Side-chain replacements in a nanobody against uroporphyrinogen-III synthase

The surface covered by the nanobody, on uroporphyrinogen-III synthase from Methanosphaera, was formed largely of loops and helices and mixed charged with nonpolar side chains. All structures and binding effects were estimated by modelling and have not been tested experimentally.

Target sequence: MTDFNNKKVVITRPIQRSEVLADLIKQNNGIPVIIPTLELKVVESDELRYITENIDEFDWIIFTSPSGVESFFNLYGEHEIPSKIAVIGVKTEEELKKHANNATMIPEKFTAEGLLEVFAEYDMKDKKVALPRTLSARKILPETLEKFGAKVYVAEAYKSAIPDDTTDILSLADDIINSNIDIITFTSPLTFTNLLDVIRNSDEDKYNQLLDALRENVVVASIGPITGAKIREHNITPIEPSRYTVIDMINSILSSI

Starting binder sequence: QVQLVESGGGLVQAGGSLRLSCAASGRTFSDFDMGWFRQAPGKERDIVAAISKDGDITYYADSVKGRFTISRDNAKNTVYLQMNSLKPEDTAVYYCNANYNKDDDDSDEESWGQGTQVTVSS

Structure prediction before any mutation:
Amino acid sequence: MTDFNNKKVVITRPIQRSEVLADLIKQNNGIPVIIPTLELKVVESDELRYITENIDEFDWIIFTSPSGVESFFNLYGEHEIPSKIAVIGVKTEEELKKHANNATMIPEKFTAEGLLEVFAEYDMKDKKVALPRTLSARKILPETLEKFGAKVYVAEAYKSAIPDDTTDILSLADDIINSNIDIITFTSPLTFTNLLDVIRNSDEDKYNQLLDALRENVVVASIGPITGAKIREHNITPIEPSRYTVIDMINSILSSI
Amino acid sequence: QVQLVESGGGLVQAGGSLRLSCAASGRTFSDFDMGWFRQAPGKERDIVAAISKDGDITYYADSVKGRFTISRDNAKNTVYLQMNSLKPEDTAVYYCNANYNKDDDDSDEESWGQGTQVTVSS
Repeated sequence: MTDFNNKKVVITRPIQRSEVLADLIKQNNGIPVIIPTLELKVVESDELRYITENIDEFDWIIFTSPSGVESFFNLYGEHEIPSKIAVIGVKTEEELKKHANNATMIPEKFTAEGLLEVFAEYDMKDKKVALPRTLSARKILPETLEKFGAKVYVAEAYKSAIPDDTTDILSLADDIINSNIDIITFTSPLTFTNLLDVIRNSDEDKYNQLLDALRENVVVASIGPITGAKIREHNITPIEPSRYTVIDMINSILSSI
Repeated sequence: QVQLVESGGGLVQAGGSLRLSCAASGRTFSDFDMGWFRQAPGKERDIVAAISKDGDITYYADSVKGRFTISRDNAKNTVYLQMNSLKPEDTAVYYCNANYNKDDDDSDEESWGQGTQVTVSS
């Protein structure tokens, strides 16, 4: 049971989702290097515009991400929300406070399940609930609220995309090619394919060098077989845990180095 | 939390077919990537096949490509493994796995079934 011995471990998750993995790397004497290849970009959808224009008709608005708060206020302006406000956790609450609004409810557990535990104690029958989020998000929250009798209005407020500023991704590719990165982790298929797409669109020779380096010179880890399937398409063999958690991914890396 | 129950195992002659089913209860099935693993006596548990929550990404171990097909029916909360052209080396306990690891949520979550025996005789 070794530790990382000050090795650099790259995290490619969106910045908003990198804290737990970074802490695990630090706890094992590694150096977390956070270079997101996936960004949560704000989106102004027609559904979000409808919510902002009709917010006084909603009993609740639920924010599950700082990105959802930011996107909502881009359209709504710096006004007080008349609805009751739930936020998933303290980071989302902090973003809400920047817009001079306060949450009515924050769950003890900063998860969709935590929100649902609190809403299970409320009378949600026929309540109108605005839910600005990404469309790829877990369905448990809107589906369970609907089972409680709520009318849930889901609006795309942000989406996963290649970061607008790719400077750090280009530098990461150079560092991988030059053997300056020890370990890189991927927690979804897009975290991997976005890295490749950014480099291929920039420099085809460097793209081929990056693939060679990922095959031979860098420890590549995936969270599980779906992400691993994308990696293996390029003849790269990732370390994969038998259990698909960031803890088990880290433990599998430590067992292999 | 999700509870997983496998079925469809049994004894079959080489060259035969079996269809494994894994029924999920409790949580919203459509949030999970699903997989089949197997463990032969004295060996480690190996992945056999996996399918993403939307069904758009599949994975097959090399030893089963072309013979096994994973599929899911989100309306029935069920994942299937169609196993064709079975060989004696496919003999194992087969386990269903549900996994959640999304960039839009804080937590990773995993559940396993109890397993179903598949025995392929020559």

Residues were numbered sequentially along each chain, without an antibody numbering scheme. Each step altered the parent sequence, the best binder up to that point, and was compared with it.

Step 1 introduced N101->R in CDR3, where the asparagine grazed target T187, I223 and Y244. The predicted hold on the target stayed about as it was, and the parent sequence was kept. The arginine rested against I223, but binder D103 lost its hydrogen bond to T187, so gain and loss may have cancelled.

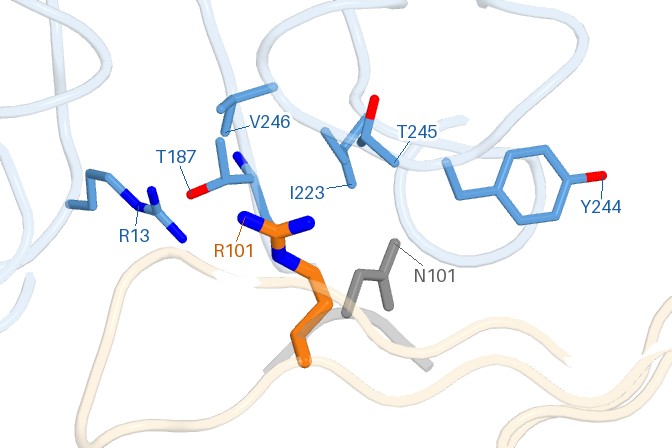
N101->R near target T187, I223 and Y244, with the old side chain gray, the new one orange and target residues blue. Dashes in these pictures mark polar contacts in a single prediction; the text goes by what most predictions agree on, which may be fewer bonds.

Step 2 made S52->T at a CDR2 serine lying against target I226. Modelled engagement was impaired, and the replacement was dropped. The variant could not be placed reliably; threonine's extra methyl group may have crowded a close fit.

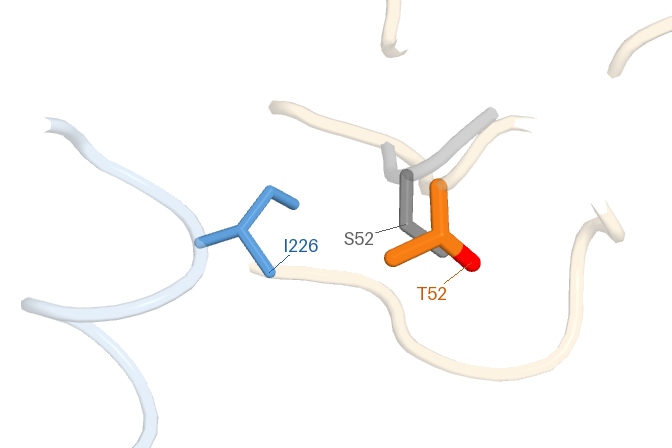
S52->T beside target I226.

Step 3 tested D33->P in CDR1, where the aspartate also contacted target I226. The variant lost much of its predicted affinity and was discarded. No dependable binding arrangement emerged. Proline restricts the backbone and lacks an amide hydrogen, so it may have distorted the loop.

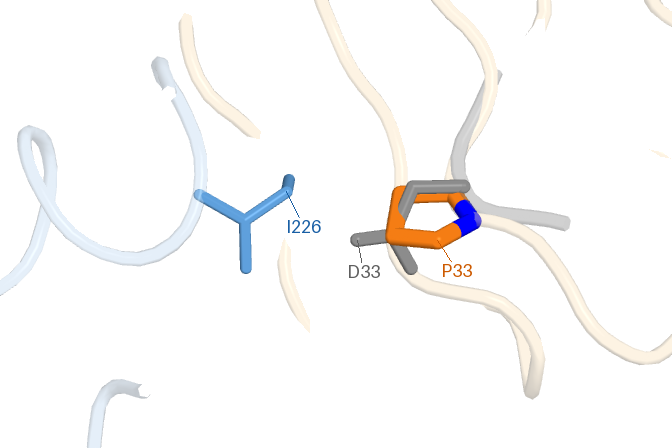
D33->P superposed on the parent pose, with target I226.

Step 4 combined Y59->L + D104->G. The CDR2 tyrosine lay on target P225 and R232, while the CDR3 aspartate brushed target R17, T134 and S136. The computed hold was looser, and neither was kept. Leucine touched P225 and A229 but not R232, glycine remained marginal, and binder D103 left target P14. Lost aromatic packing or a more flexible loop could have been responsible.

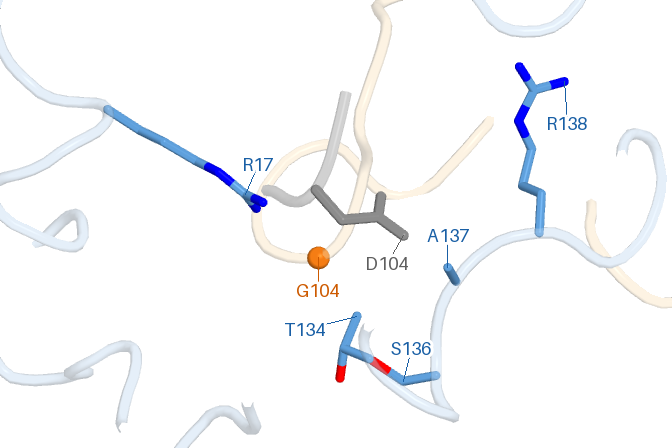
D104->G near target R17, T134 and S136.

Step 5 paired A50->L + D103->E. The CDR2 alanine sat on target P225. The CDR3 aspartate formed a salt bridge with target R13, hydrogen-bonded to R17, T187 and S188, and touched P14 and L38. Predicted engagement was severely impaired, and the pair was rejected. The binding mode was uncertain; either larger side chain may have outgrown its site.

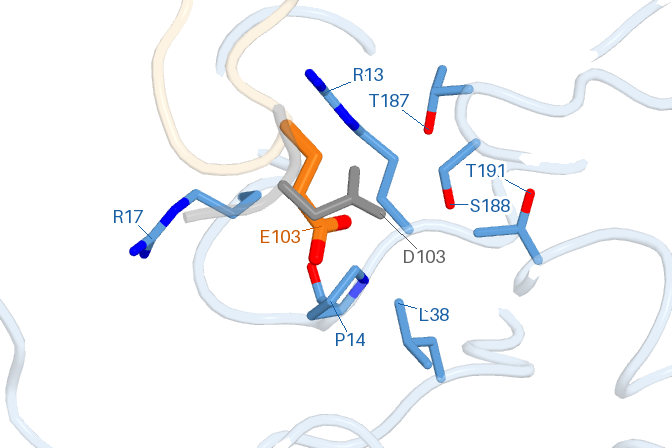
D103->E superposed on the parent pose, with target R13, T187 and S188.

Step 6 returned to the serine against target I226 with S52->E. The variant lost predicted affinity and was set aside. Glutamate still touched I226, while binder F32 gained contact with target R138 and binder D103 lost target L38. Together with the threonine result, this suggested that the position suited a small side chain.

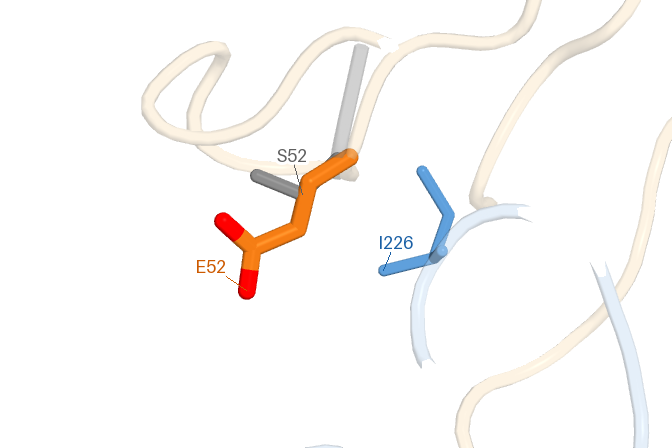
S52->E beside target I226.

Step 7 made D104->L alone, at the aspartate skirting target R17, T134 and S136. The modelled hold was essentially unchanged, so the parent sequence stood. Leucine nestled against target L40, T134 and S160, and its backbone hydrogen-bonded to R17. These added contacts brought no evident benefit.

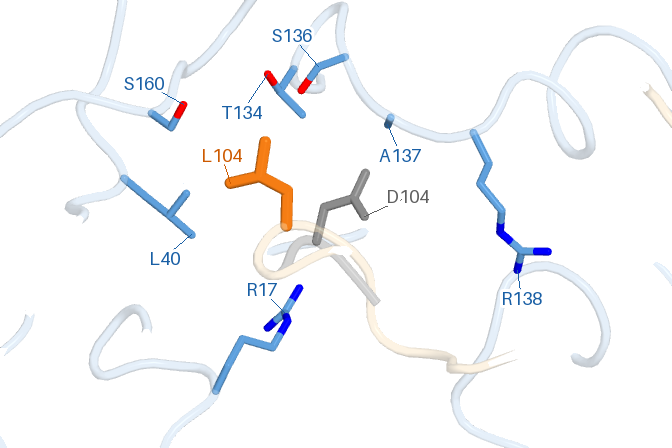
D104->L among target R17, L40, T134 and S160.

Step 8 introduced D31->N in CDR1, where the aspartate lay against target R138 and hydrogen-bonded to the backbone of K139. Engagement was predicted to suffer, and the aspartate was retained. Asparagine touched R138 and I140 but lacked that hydrogen bond. A negative charge probably suited this basic stretch better than a neutral amide.

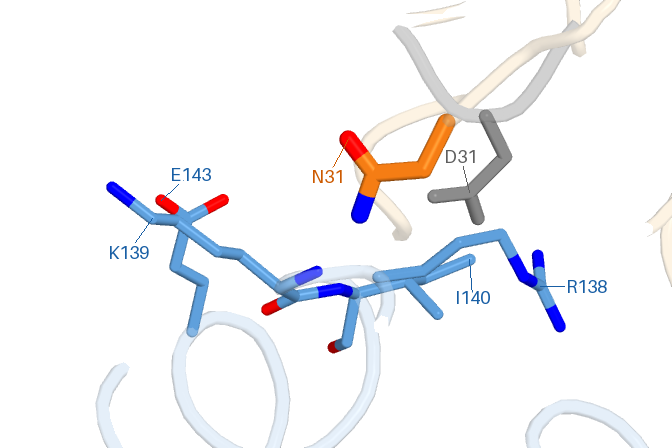
D31->N near target R138, K139 and I140.

Step 9 combined T28->G + N99->F. The CDR1 threonine lightly touched target I140 and E143, and the CDR3 asparagine lay against target Y244. The variant roughly kept its predicted affinity and was not adopted. Phenylalanine spanned target P225, I226 and Y244, while glycine only grazed I140. The ring appeared to suit this nonpolar patch, though the glycine may have offset any benefit.

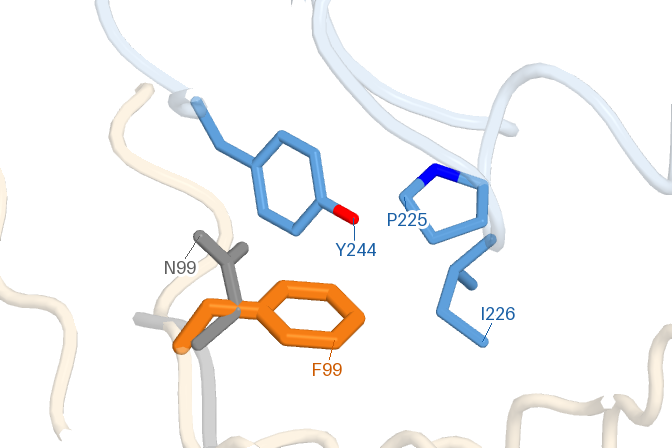
N99->F with target P225, I226 and Y244.

Step 10 paired D31->S + Y59->W, altering the aspartate at target R138 and K139 and the tyrosine on target P225 and R232. The computed hold was far looser, and both were dropped. Modelling gave no trustworthy complex. Removing the charge, enlarging the ring, or both could have caused this.

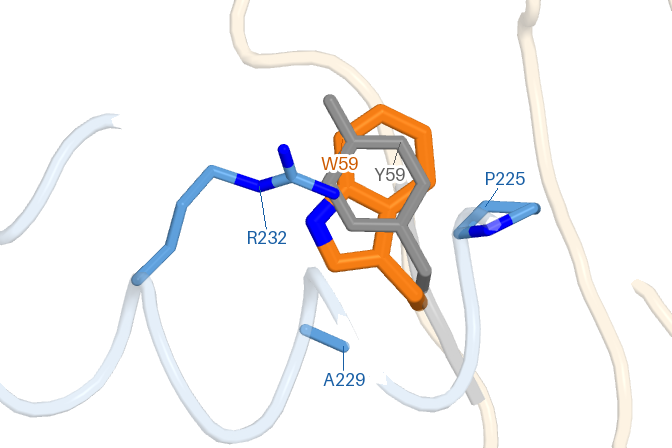
Y59->W superposed on the parent pose, with target P225, A229 and R232.

Step 11 tested N99->F + E109->Y in CDR3. The asparagine contacted target Y244, and the glutamate sat near the likewise negative target E113. Predicted engagement was enhanced, and this variant became the parent sequence. Phenylalanine again covered target P225, I226 and Y244, while tyrosine made no lasting contact. Added nonpolar packing and relief of repulsion were both plausible, but neither replacement was tested alone.

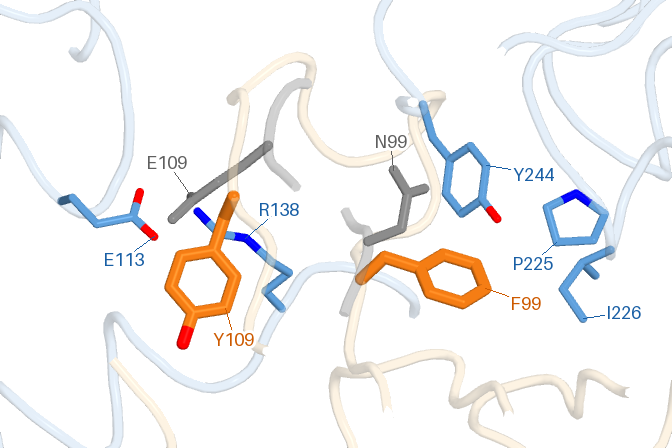
N99->F + E109->Y with target E113, P225, I226 and Y244.

Step 12 made N97->D at a CDR3 residue on the fringe of target Y244. The variant gained predicted affinity and was carried forward. The aspartate remained just as peripheral, but binder framework R45 now touched target S242 and hydrogen-bonded to its backbone, despite nearing the positive R243. The effect was probably indirect, perhaps through the positioning of R45.

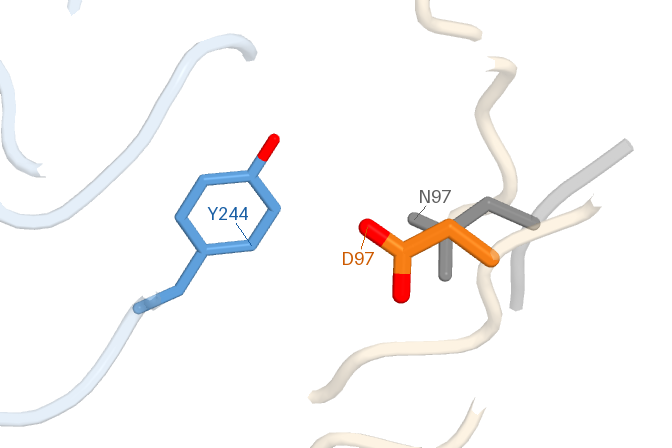
N97->D near target Y244.

Step 13 introduced Y100->Q in CDR3, where the tyrosine lay against target R138. The expected hold was about the same, and tyrosine was retained. Glutamine preserved the packing and added a hydrogen bond to R138, suggesting that an aromatic ring was dispensable here.

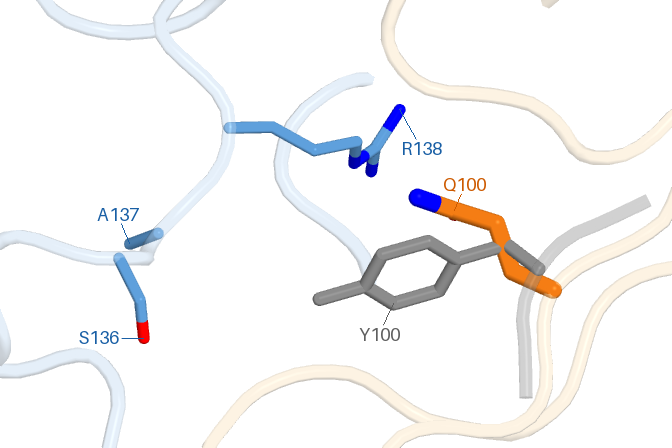
Y100->Q beside target R138.

Step 14 made Y100->G, removing the same side chain from target R138 altogether. Modelled engagement was impaired, and the variant was rejected. Glycine had no persistent contact, binder N101 lost its hydrogen bond to the target Y244 backbone, and binder D105 lost its salt bridge to target R133. A side chain reaching R138 apparently helped steady the loop.

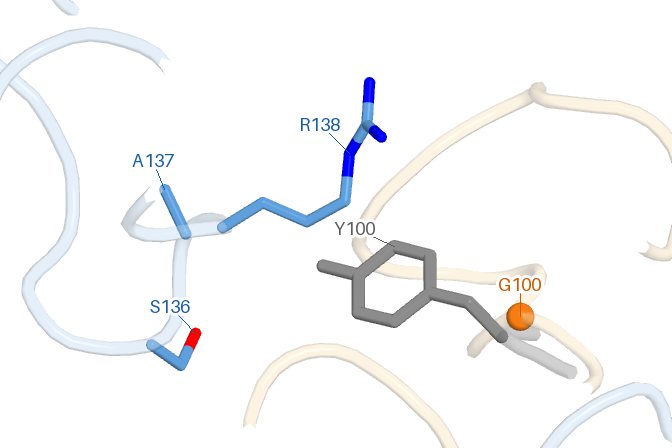
Y100->G near target S136, A137 and R138.

Step 15 combined T28->M + Y109->K. In the current parent sequence, the threonine rested on target K139 and the tyrosine skimmed target E113. Predicted affinity fell sharply, and neither was kept. Methionine only grazed K139 and E143, lysine found no stable partner, and the binder shifted, parting its R45 from target S242. The contacts did not reveal which replacement drove the shift.

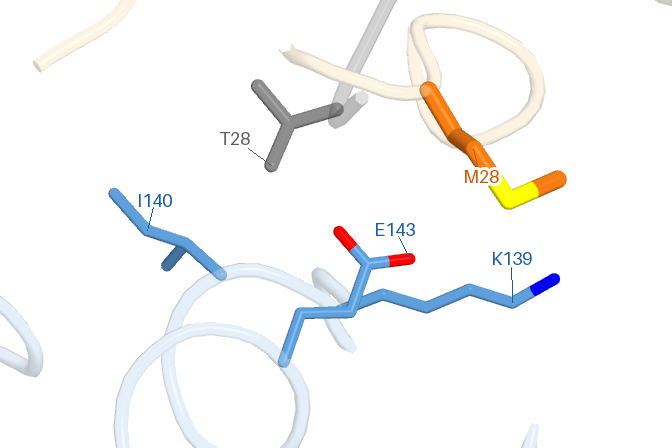
T28->M near target K139, I140 and E143.

Step 16 paired D105->E + S107->P in CDR3. The aspartate formed a salt bridge with target R133 and a backbone hydrogen bond to target R17, while the serine brushed target T111. The computed hold was tighter, and both were adopted. Glutamate kept the salt bridge and hydrogen-bonded to target T64 and Y158, while proline stayed peripheral. Binder K102 now bonded to R17, and binder Y100 and D106 gained contacts with target R138. Longer reach and a stiffer loop may each have contributed.

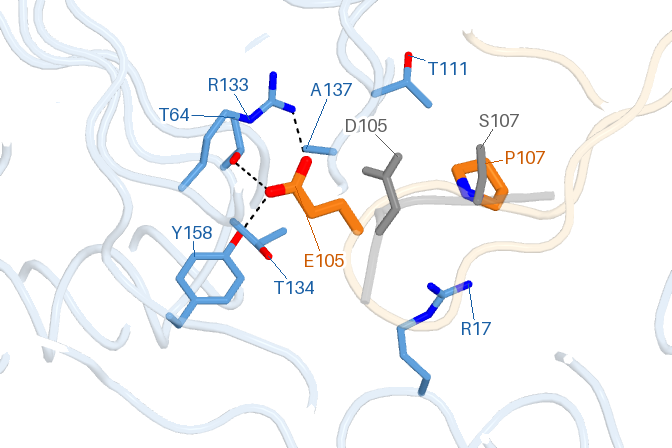
D105->E + S107->P with target R17, T64, T111, R133 and Y158.

The best design overall carried N97->D + N99->F + D105->E + S107->P + E109->Y. It was predicted to bind far better than the starting nanobody, with a confidently modelled interface.

Final binder sequence: QVQLVESGGGLVQAGGSLRLSCAASGRTFSDFDMGWFRQAPGKERDIVAAISKDGDITYYADSVKGRFTISRDNAKNTVYLQMNSLKPEDTAVYYCDAFYNKDDEDPDYESWGQGTQVTVSS

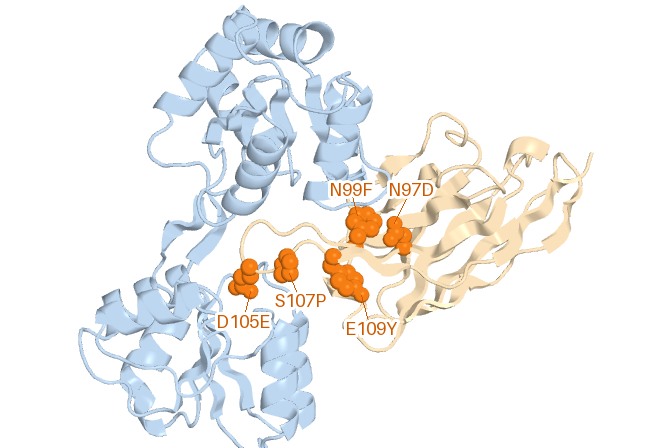
The final complex, with the target pale blue, the binder pale orange and side chains that differ from the start as orange spheres.

Overall, the predictions favored a binder that met the target's arginines with acids and closely covered its nonpolar patch. The acidic contacts came from binder D103 at target R13, E105 at R133 and D31 beside R138 and K139, while binder position 100 needed a side chain reaching R138, either tyrosine or glutamine. The patch of target P225, I226 and Y244 was served by aromatic binder F99 and Y59 and small A50 and S52. Aspartate was preferred at binder position 97, and an uncharged residue at 109, near target E113, accompanied a predicted gain.

The models argued against enlarging binder S52, neutralizing D31, and placing proline at 33 or glycine at 100. Replacing Y59, enlarging A50 or D103, and T28->M + Y109->K also fared poorly, although only as paired changes. Extra contacts alone, as at binder position 104, did not ensure stronger predicted binding.